The target was a DUF1934 domain-containing protein from Candidatus Faeciplasma.

Target sequence: MRDAIISIKSIQTSGEETDTTEIITEGQYVIVSFDGSLLIRYNETEATGYDGSTTTVNVIDGKWLKMIRTGSSEAELLVELDKKNYCHYNTPFGSLTMGVSAEKVEASYSDEGAHVLAEYIIDVNSLLVGKYSLKIDVRPV

Starting minibinder sequence: MPSRREKLQRVLEGARAGEFTREQRAFVREVHRYFRDDPRSRYDPHGRAIRLLARRIYRQVRREYGD

The two are predicted to dock like this:
């Protein structure tokens, strides 16, 4: 894998409310020769509250994005065009079923780095939560 | 006494129907405070979604029943 600066910007919109987070961190990326997918990896920090975890993003342009956190905290998000996916999310108050409906999955890369854009809608037990935009920029060091 | 999972399901149904019992409104406030104060819910895609949902239901309760 190649060392890089990873910029992650996430926008959450519900009605007129917008919430934006941005993280800039060191990580690695590679183009997987088996399937041509983009693989991005970075360690979480105390700033996100997930220190001791590693986050991996794997994406195929025009198809799907999978975001996985492993280590001290575990989570998985699958954003897949043309297919609604479900996952369970555990909270101190119980487990919830989350539905993820993809609207856009784009990825491009070159020797200069990579860009990822995913847009998707989340519902919880079919109650609409909001619209999400995930933008990841990878710049090799 | 209903389990936390039953309480959570009932609150989600109540949000769709626009009706909450007094006990359910107290639970909504508890859940909202938890996710509001937990920094982990700001950066995890799943946690962000749940935090937003908890806040929206809390605001619905405030709108319908007062604070």
């Amino acid at each position: 894998m190649r060392d890089a600066i990873i910029s992650i910007k996430s926008i959450q919109t519900s009605g007129e409310e917008t919430d934006t987070t941005e993280i800039i961190t060191e990580g690695q990326y590679v183009i997987v020769s088996f399937d041509g997918s983009l693989l991005i990896r970075y360690n979480e920090t105390e700033a996100t509250g997930y220190d001791g975890s590693t986050t991996t993003v794997n994406v195929i342009d025009g198809k799907w994005l999978k975001m996985i956190r492993t280590g001290s905290s575990e989570a998985e998000l699958l954003v897949e065009l043309d297919k609604k996916n479900y996952c369970h999310y555990n909270t101190p108050f119980g487990s919830l079923t989350m539905g993820v409906s993809a609207e856009k999955v784009e990825a491009s890369y070159s020797d200069e780095g990579a860009h990822v854009l995913a847009e998707y809608i989340i519902d919880v037990n079919s109650l609409l939560v909001g619209k999400y935009s995930l933008k990841i920029d990878v710049r090799p060091v | 006494m209903p389990s936390r999972r039953e309480k959570l399901q009932r609150v989600l149904e109540g949000a769709r129907a626009g009706e909450f019992t007094r006990e359910q409104r107290a639970f909504v406030r508890e859940v909202h405070r938890y996710f509001r104060d937990d920094p982990r819910s700001r950066y995890d895609p799943h946690g962000r979604a749940i935090r937003l949902l908890a806040r929206r239901i809390y605001r619905q309760v405030r709108r319908e029943y007062g604070d």

All structures and outcomes described here were computed, and none was measured in a laboratory.

## Design 1: R42I/L52R

With R42I/L52R, the binder was predicted to grip the target about as well as before. Binder position 42, in the loop before helix 3, only grazed target T21 as either residue. On helix 3, L52 had rested against target Q12, S14 and V129. Arginine kept those contacts and added salt bridges to target E17 and D19. The extra charge pairs brought no net gain, perhaps because water competes well for exposed charges. The starting design remained the incumbent.

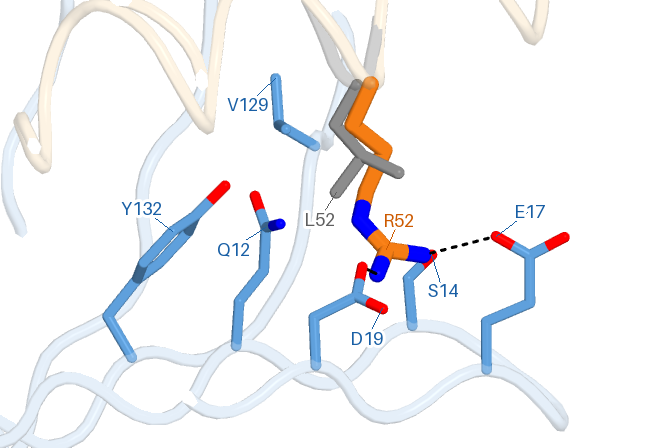
L52R beside target Q12, S14, E17, D19 and V129, with the old side chain in gray, the new one in orange and target residues in blue. Each close-up shows one of several predicted models, with close polar atoms joined by dashes; the text goes by what most predictions agree on, which may be fewer bonds.

## Design 2: H46Q/L52R

For H46Q/L52R, predicted binding improved greatly over the incumbent. Near the start of helix 3, Q46 did what histidine had done, hydrogen bonding to the backbone of target E76 and lying against target L77, Y89 and M98. R52 now touched only target Q12, while binder R48 gained a hydrogen bond to target T21.

These contacts did not readily explain so large a gain. Since L52R had also appeared in the neutral first design, the flexible glutamine may have mattered more, but neither edit was tested alone. Both were carried forward in the new incumbent.

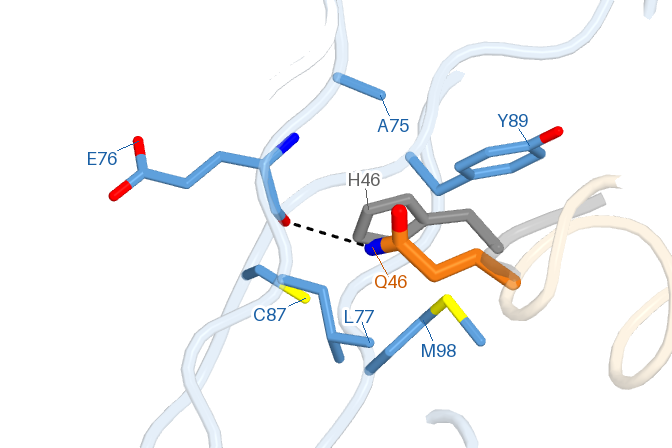
H46Q among target E76, L77, Y89 and M98.

## Design 3: R48H

R48H was a predicted downgrade to binding. On helix 3, R48 had hydrogen bonded to the backbones of target S10 and D19 and to the side chains of S10 and T21, besides forming a salt bridge with D19. Histidine lay against target Q12 and D19 and hydrogen bonded only to D19. Shorter and mostly uncharged, it probably could not span the polar groups that arginine had linked. The incumbent was retained.

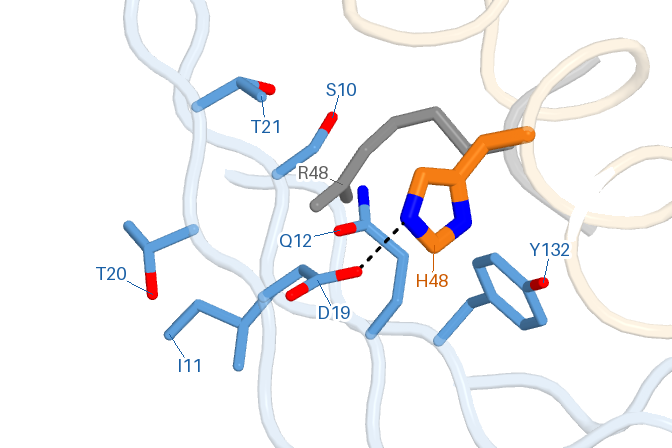
R48H with target S10, Q12, D19 and T21.

## Design 4: V31M/R48H

The variant V31M/R48H was classed as lowering predicted affinity. On helix 2, methionine leaned on target F93 just as valine had. H48 again kept a hydrogen bond to target D19 but gave up the salt bridge and the bonds to target S10 and T21. The result resembled that of R48H alone, suggesting that methionine did little to compensate. Neither edit was kept.

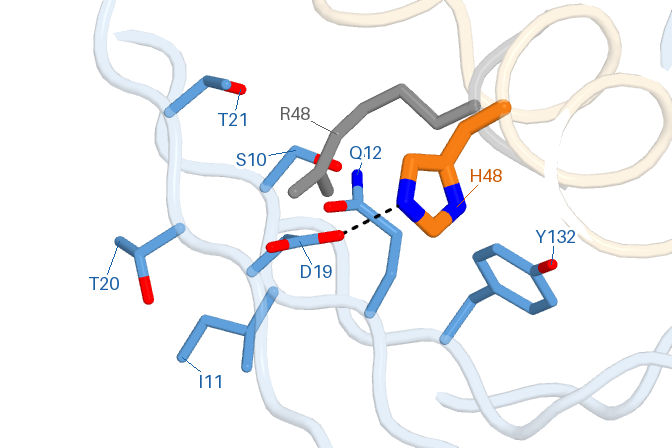
R48H, here made together with V31M, near target S10, Q12, D19 and T21.

## Design 5: R5M/R16F

Adding R5M/R16F was expected to make binding far weaker. Both positions lay on helix 1. R5 had scarcely reached target F93, whereas methionine settled against target G94 and S95. R16 had hydrogen bonded to the backbone of target N125, and phenylalanine, which has no side-chain donor, made no lasting contact. That lost bond was a plausible cause, although the two edits were not separated and binder D44, Q46 and R48 also shed contacts. The incumbent stood.

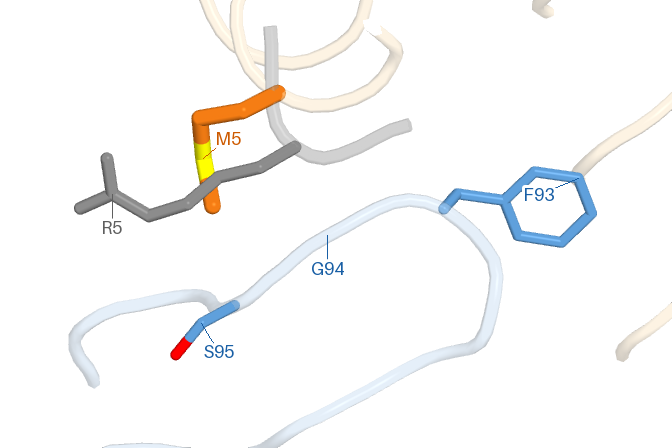
R5M next to target F93, G94 and S95.

## Design 6: R4L

Under R4L, the modelled interface became weaker. Near the start of helix 1, R4 had both lain against target F93 and hydrogen bonded to the backbone of target P92. Leucine preserved only the contact with the ring. As nothing else shifted, the missing bond to this target loop was the likeliest explanation, and R4 was kept.

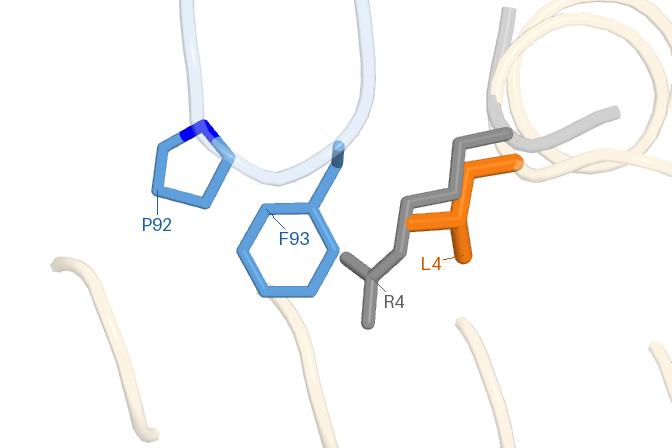
R4L beside target P92 and F93.

## Design 7: Y43T

With Y43T, the binder was predicted to hold the target less well. From the loop before helix 3, Y43 had covered target T21, I23 and T48. Threonine touched only T48, though it added a hydrogen bond to that residue's backbone. Neither this bond nor new salt bridges from binder R52 and R55 to target E17 appeared to replace the broad surface of the aromatic ring. The edit was discarded.

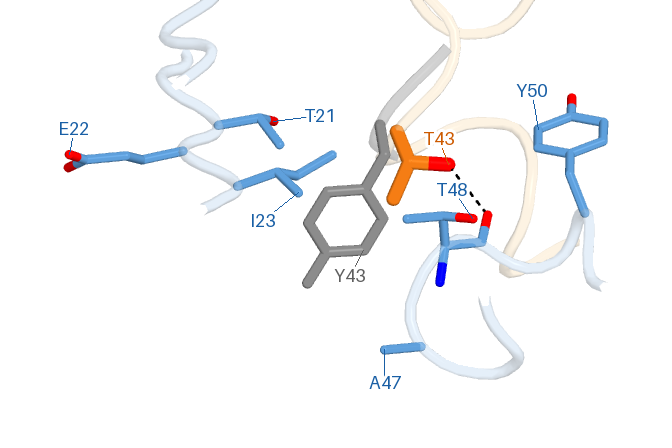
Y43T with target T21, I23 and T48.

## Design 8: Q46N

For Q46N, predicted binding deteriorated sharply. Asparagine kept the hydrogen bond to the backbone of target E76 and the contacts with target Y89 and M98, but no longer reached target L77, which both histidine and glutamine had touched. Binder D44 and P45 also lost packing against target Y89 and M67, respectively. An amide one methylene shorter may have made its bond only by disturbing the surrounding fit. Q46 stayed in the incumbent.

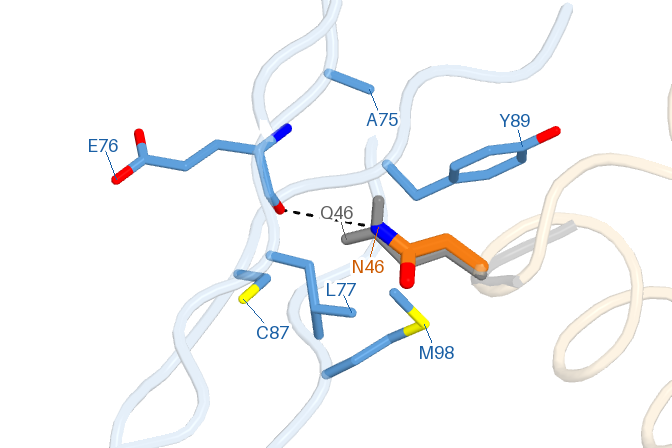
Q46N among target E76, L77, Y89 and M98.

## Design 9: R4V

R4V amounted to a downgrade in computed binding. Like leucine, valine met target F93 but could not hydrogen bond to the backbone of target P92. Two hydrophobic residues of different size had now behaved alike, strengthening the inference that the polar tip of arginine mattered here. The incumbent was unchanged.

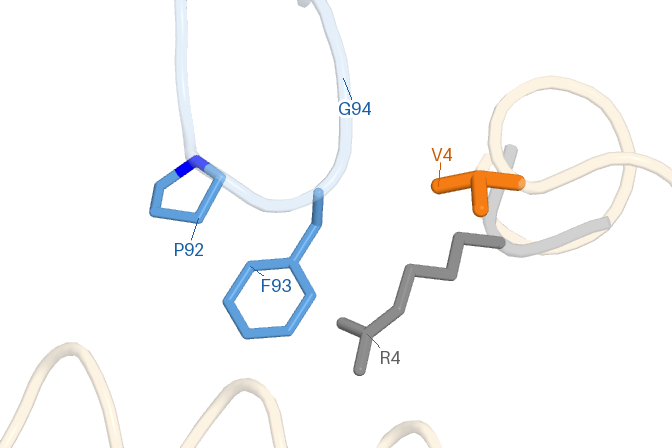
R4V near target P92, F93 and G94.

## Design 10: R5Q/V31M/P39I/R56Q

The variant R5Q/V31M/P39I/R56Q was predicted to enhance affinity. Q5 lay against target G94 and hydrogen bonded to the backbone of target S95, giving helix 1 a further attachment where arginine had made almost none. M31 kept the contact with target F93. In the binder's loop, proline had brushed target T48, and I39 skimmed A47, T48 and G49 just as lightly. On helix 3, Q56 gave up arginine's contacts with target V129, kept the bond to the L128 backbone and added one to target S14.

The bond from Q5 was an attractive explanation, but no edit could be credited individually. All four entered the new incumbent.

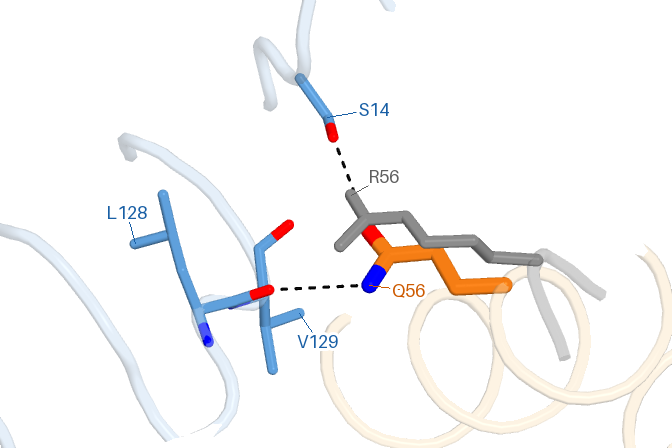
R56Q beside target S14, L128 and V129.

## Design 11: H32D

Adding H32D was expected to tighten binding. Neither residue at this helix 2 position made sustained contact with the target. Elsewhere, binder R52 and R55 lost their salt bridges to target E17, and Q56 lost its bond to target S14. The contacts therefore did not explain the gain, which may have arisen within the binder itself. The edit was carried forward, and this design became the incumbent.

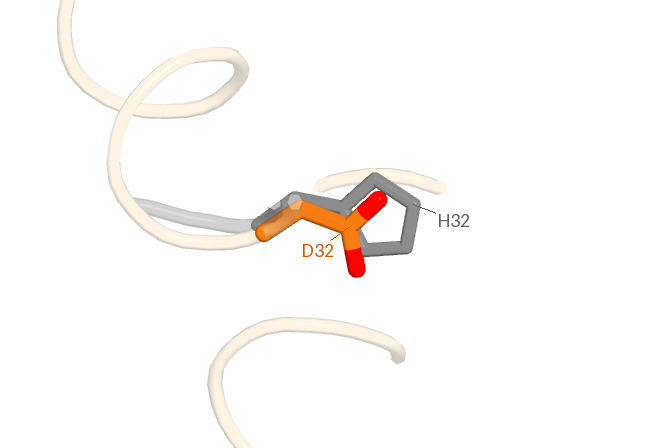
H32D, with no target residue close enough to be drawn.

## Design 12: L12Y/E30H/F35Y/L53F

Under L12Y/E30H/F35Y/L53F, the predicted interface became far weaker. On helix 1, L12 had nestled against target V124 and L127, but tyrosine left that hydrophobic pair to touch and hydrogen bond with target N125. On helix 2, H30 retained the contact with target F93, while Y35 kept F93 and lost T91. On helix 3, F53 met the same target residues as leucine, namely V124, L127 and V129. The larger rings may have crowded a closely fitted surface, although no single edit could be blamed. None was kept.

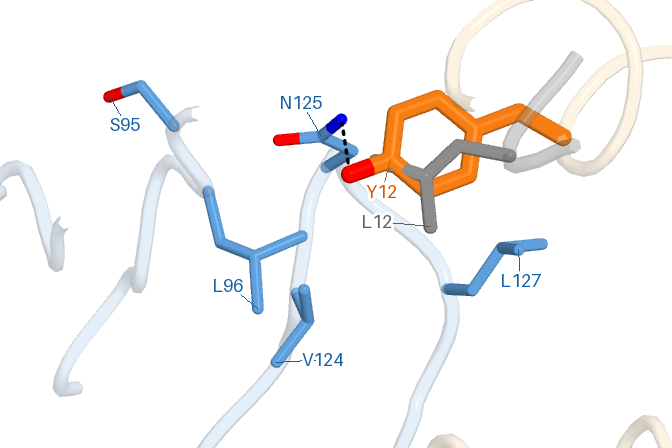
L12Y with target V124, N125 and L127.

## Design 13: I39N/R48E

With I39N/R48E, the binder was predicted to grip the target far less well. In the incumbent, I39 had come to rest on target T48, and asparagine lost that contact. E48 hydrogen bonded to target Y132 but abandoned S10 and T21, and it placed a negative charge near target D19, the former salt-bridge partner. Repulsion at this site fitted the milder loss seen with histidine, though I39N may have contributed. The incumbent was retained.

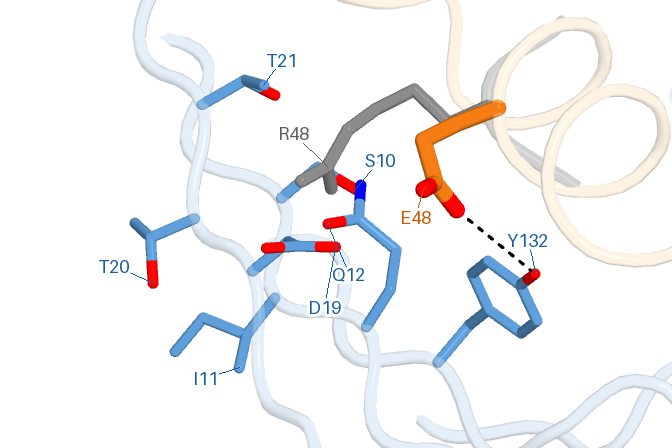
R48E near target S10, Q12, D19, T21 and Y132.

## Design 14: Q5I/Q46R/G47F/I50Y

For Q5I/Q46R/G47F/I50Y, predicted binding fell far below that of the incumbent. The binder could not be placed reliably, so only the earlier contacts could be interpreted. Q5 had bonded to the backbone of target S95, which an isoleucine side chain cannot do. Binder Q46, G47 and I50 had all converged on target Y89, with G47 hydrogen bonding to it through the backbone and I50 also touching target L96 and M98. Enlarging all three probably left too little room for helix 3 to seat. The edits were dropped.

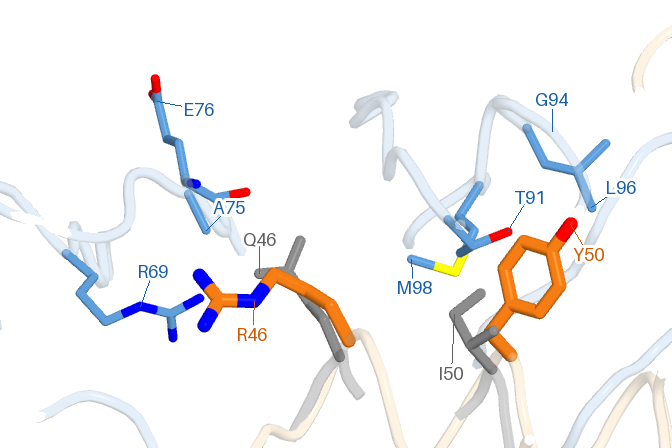
Q46R and I50Y with target R69, E76, T91, L96 and M98.

## Design 15: A49Y

A49Y was modelled as a downgrade to binding. On helix 3, A49 had sat against target I122 and Y132. Tyrosine kept both, reached target M98 and Y120, and hydrogen bonded to Y120. However, binder Y43 lost its hold on target T21, I23 and T48, and binder D44 came near the like-charged target E44. The added bulk seemed to gain local contacts at the cost of displacing the preceding loop. Alanine was kept.

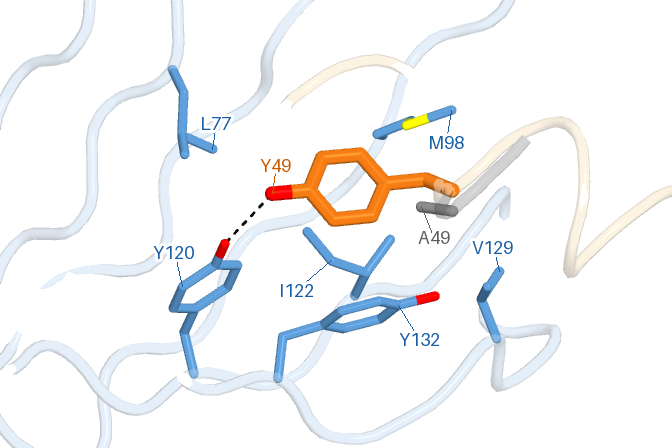
A49Y among target M98, Y120, I122 and Y132.

## Design 16: R16H

The variant R16H was predicted to roughly preserve affinity. Histidine kept the hydrogen bond to the backbone of target N125 and the contact with L127, and it also touched S126. Considered alongside the phenylalanine in design 5, this suggested that a donor mattered more here than a full positive charge. With no clear gain, the incumbent stood.

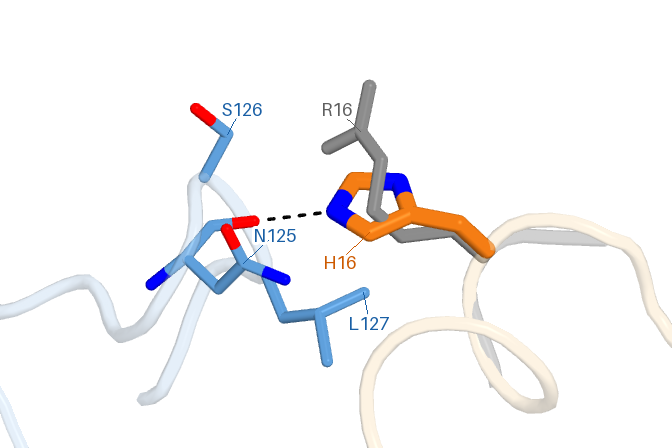
R16H beside target N125, S126 and L127.

## The best design and the target's preferences

The best design overall was design 11, which carried R5Q/V31M/H32D/P39I/H46Q/L52R/R56Q. It had a confidently modelled interface and was predicted to bind far better than the starting design.

Final sequence: MPSRQEKLQRVLEGARAGEFTREQRAFVREMDRYFRDDIRSRYDPQGRAIRRLARQIYRQVRREYGD

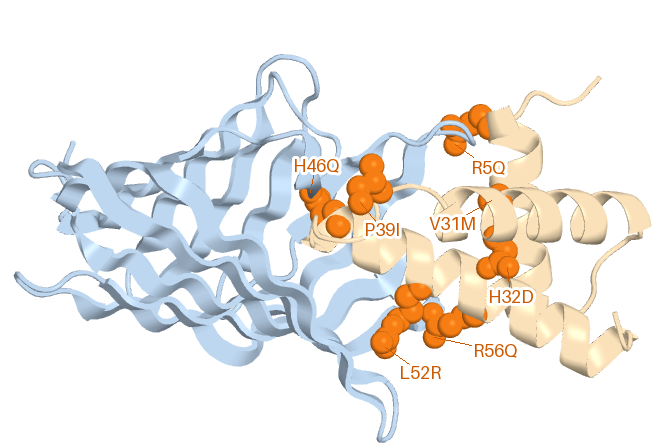
The final complex, with the target in pale blue, the binder in pale orange and side chains that differ from the start as orange spheres.

The predictions favored a closely fitted helix 3 and the loop leading into it. Binder position 46 was best served by glutamine, long enough to touch target L77 while bonding to the E76 backbone. Position 48 favored arginine for target S10 and D19, and position 43 favored tyrosine over threonine for covering target T21, I23 and T48. The small G47 and A49 and the aliphatic I50 and L53 completed the fit, while binder D44, never varied, paired with target R69 and Y89.

On helix 1, the predictions favored side chains able to donate hydrogen bonds to the target's backbone: arginine at position 4 for P92, arginine or histidine at 16 for N125 and, less certainly, glutamine at 5 for S95. Binder L12 covered target V124 and L127, and binder F27, M31, Y34 and F35 enclosed target F93.

The predictions disfavored hydrophobic replacements for those donors, a shorter amide at position 46, an acid facing target D19 and added bulk at positions 47, 49 and 50, although several of these changes were seen only in combination. Salt bridges to target E17 came and went without tracking the outcome, and more contacts at one residue were no advantage when neighboring residues lost theirs.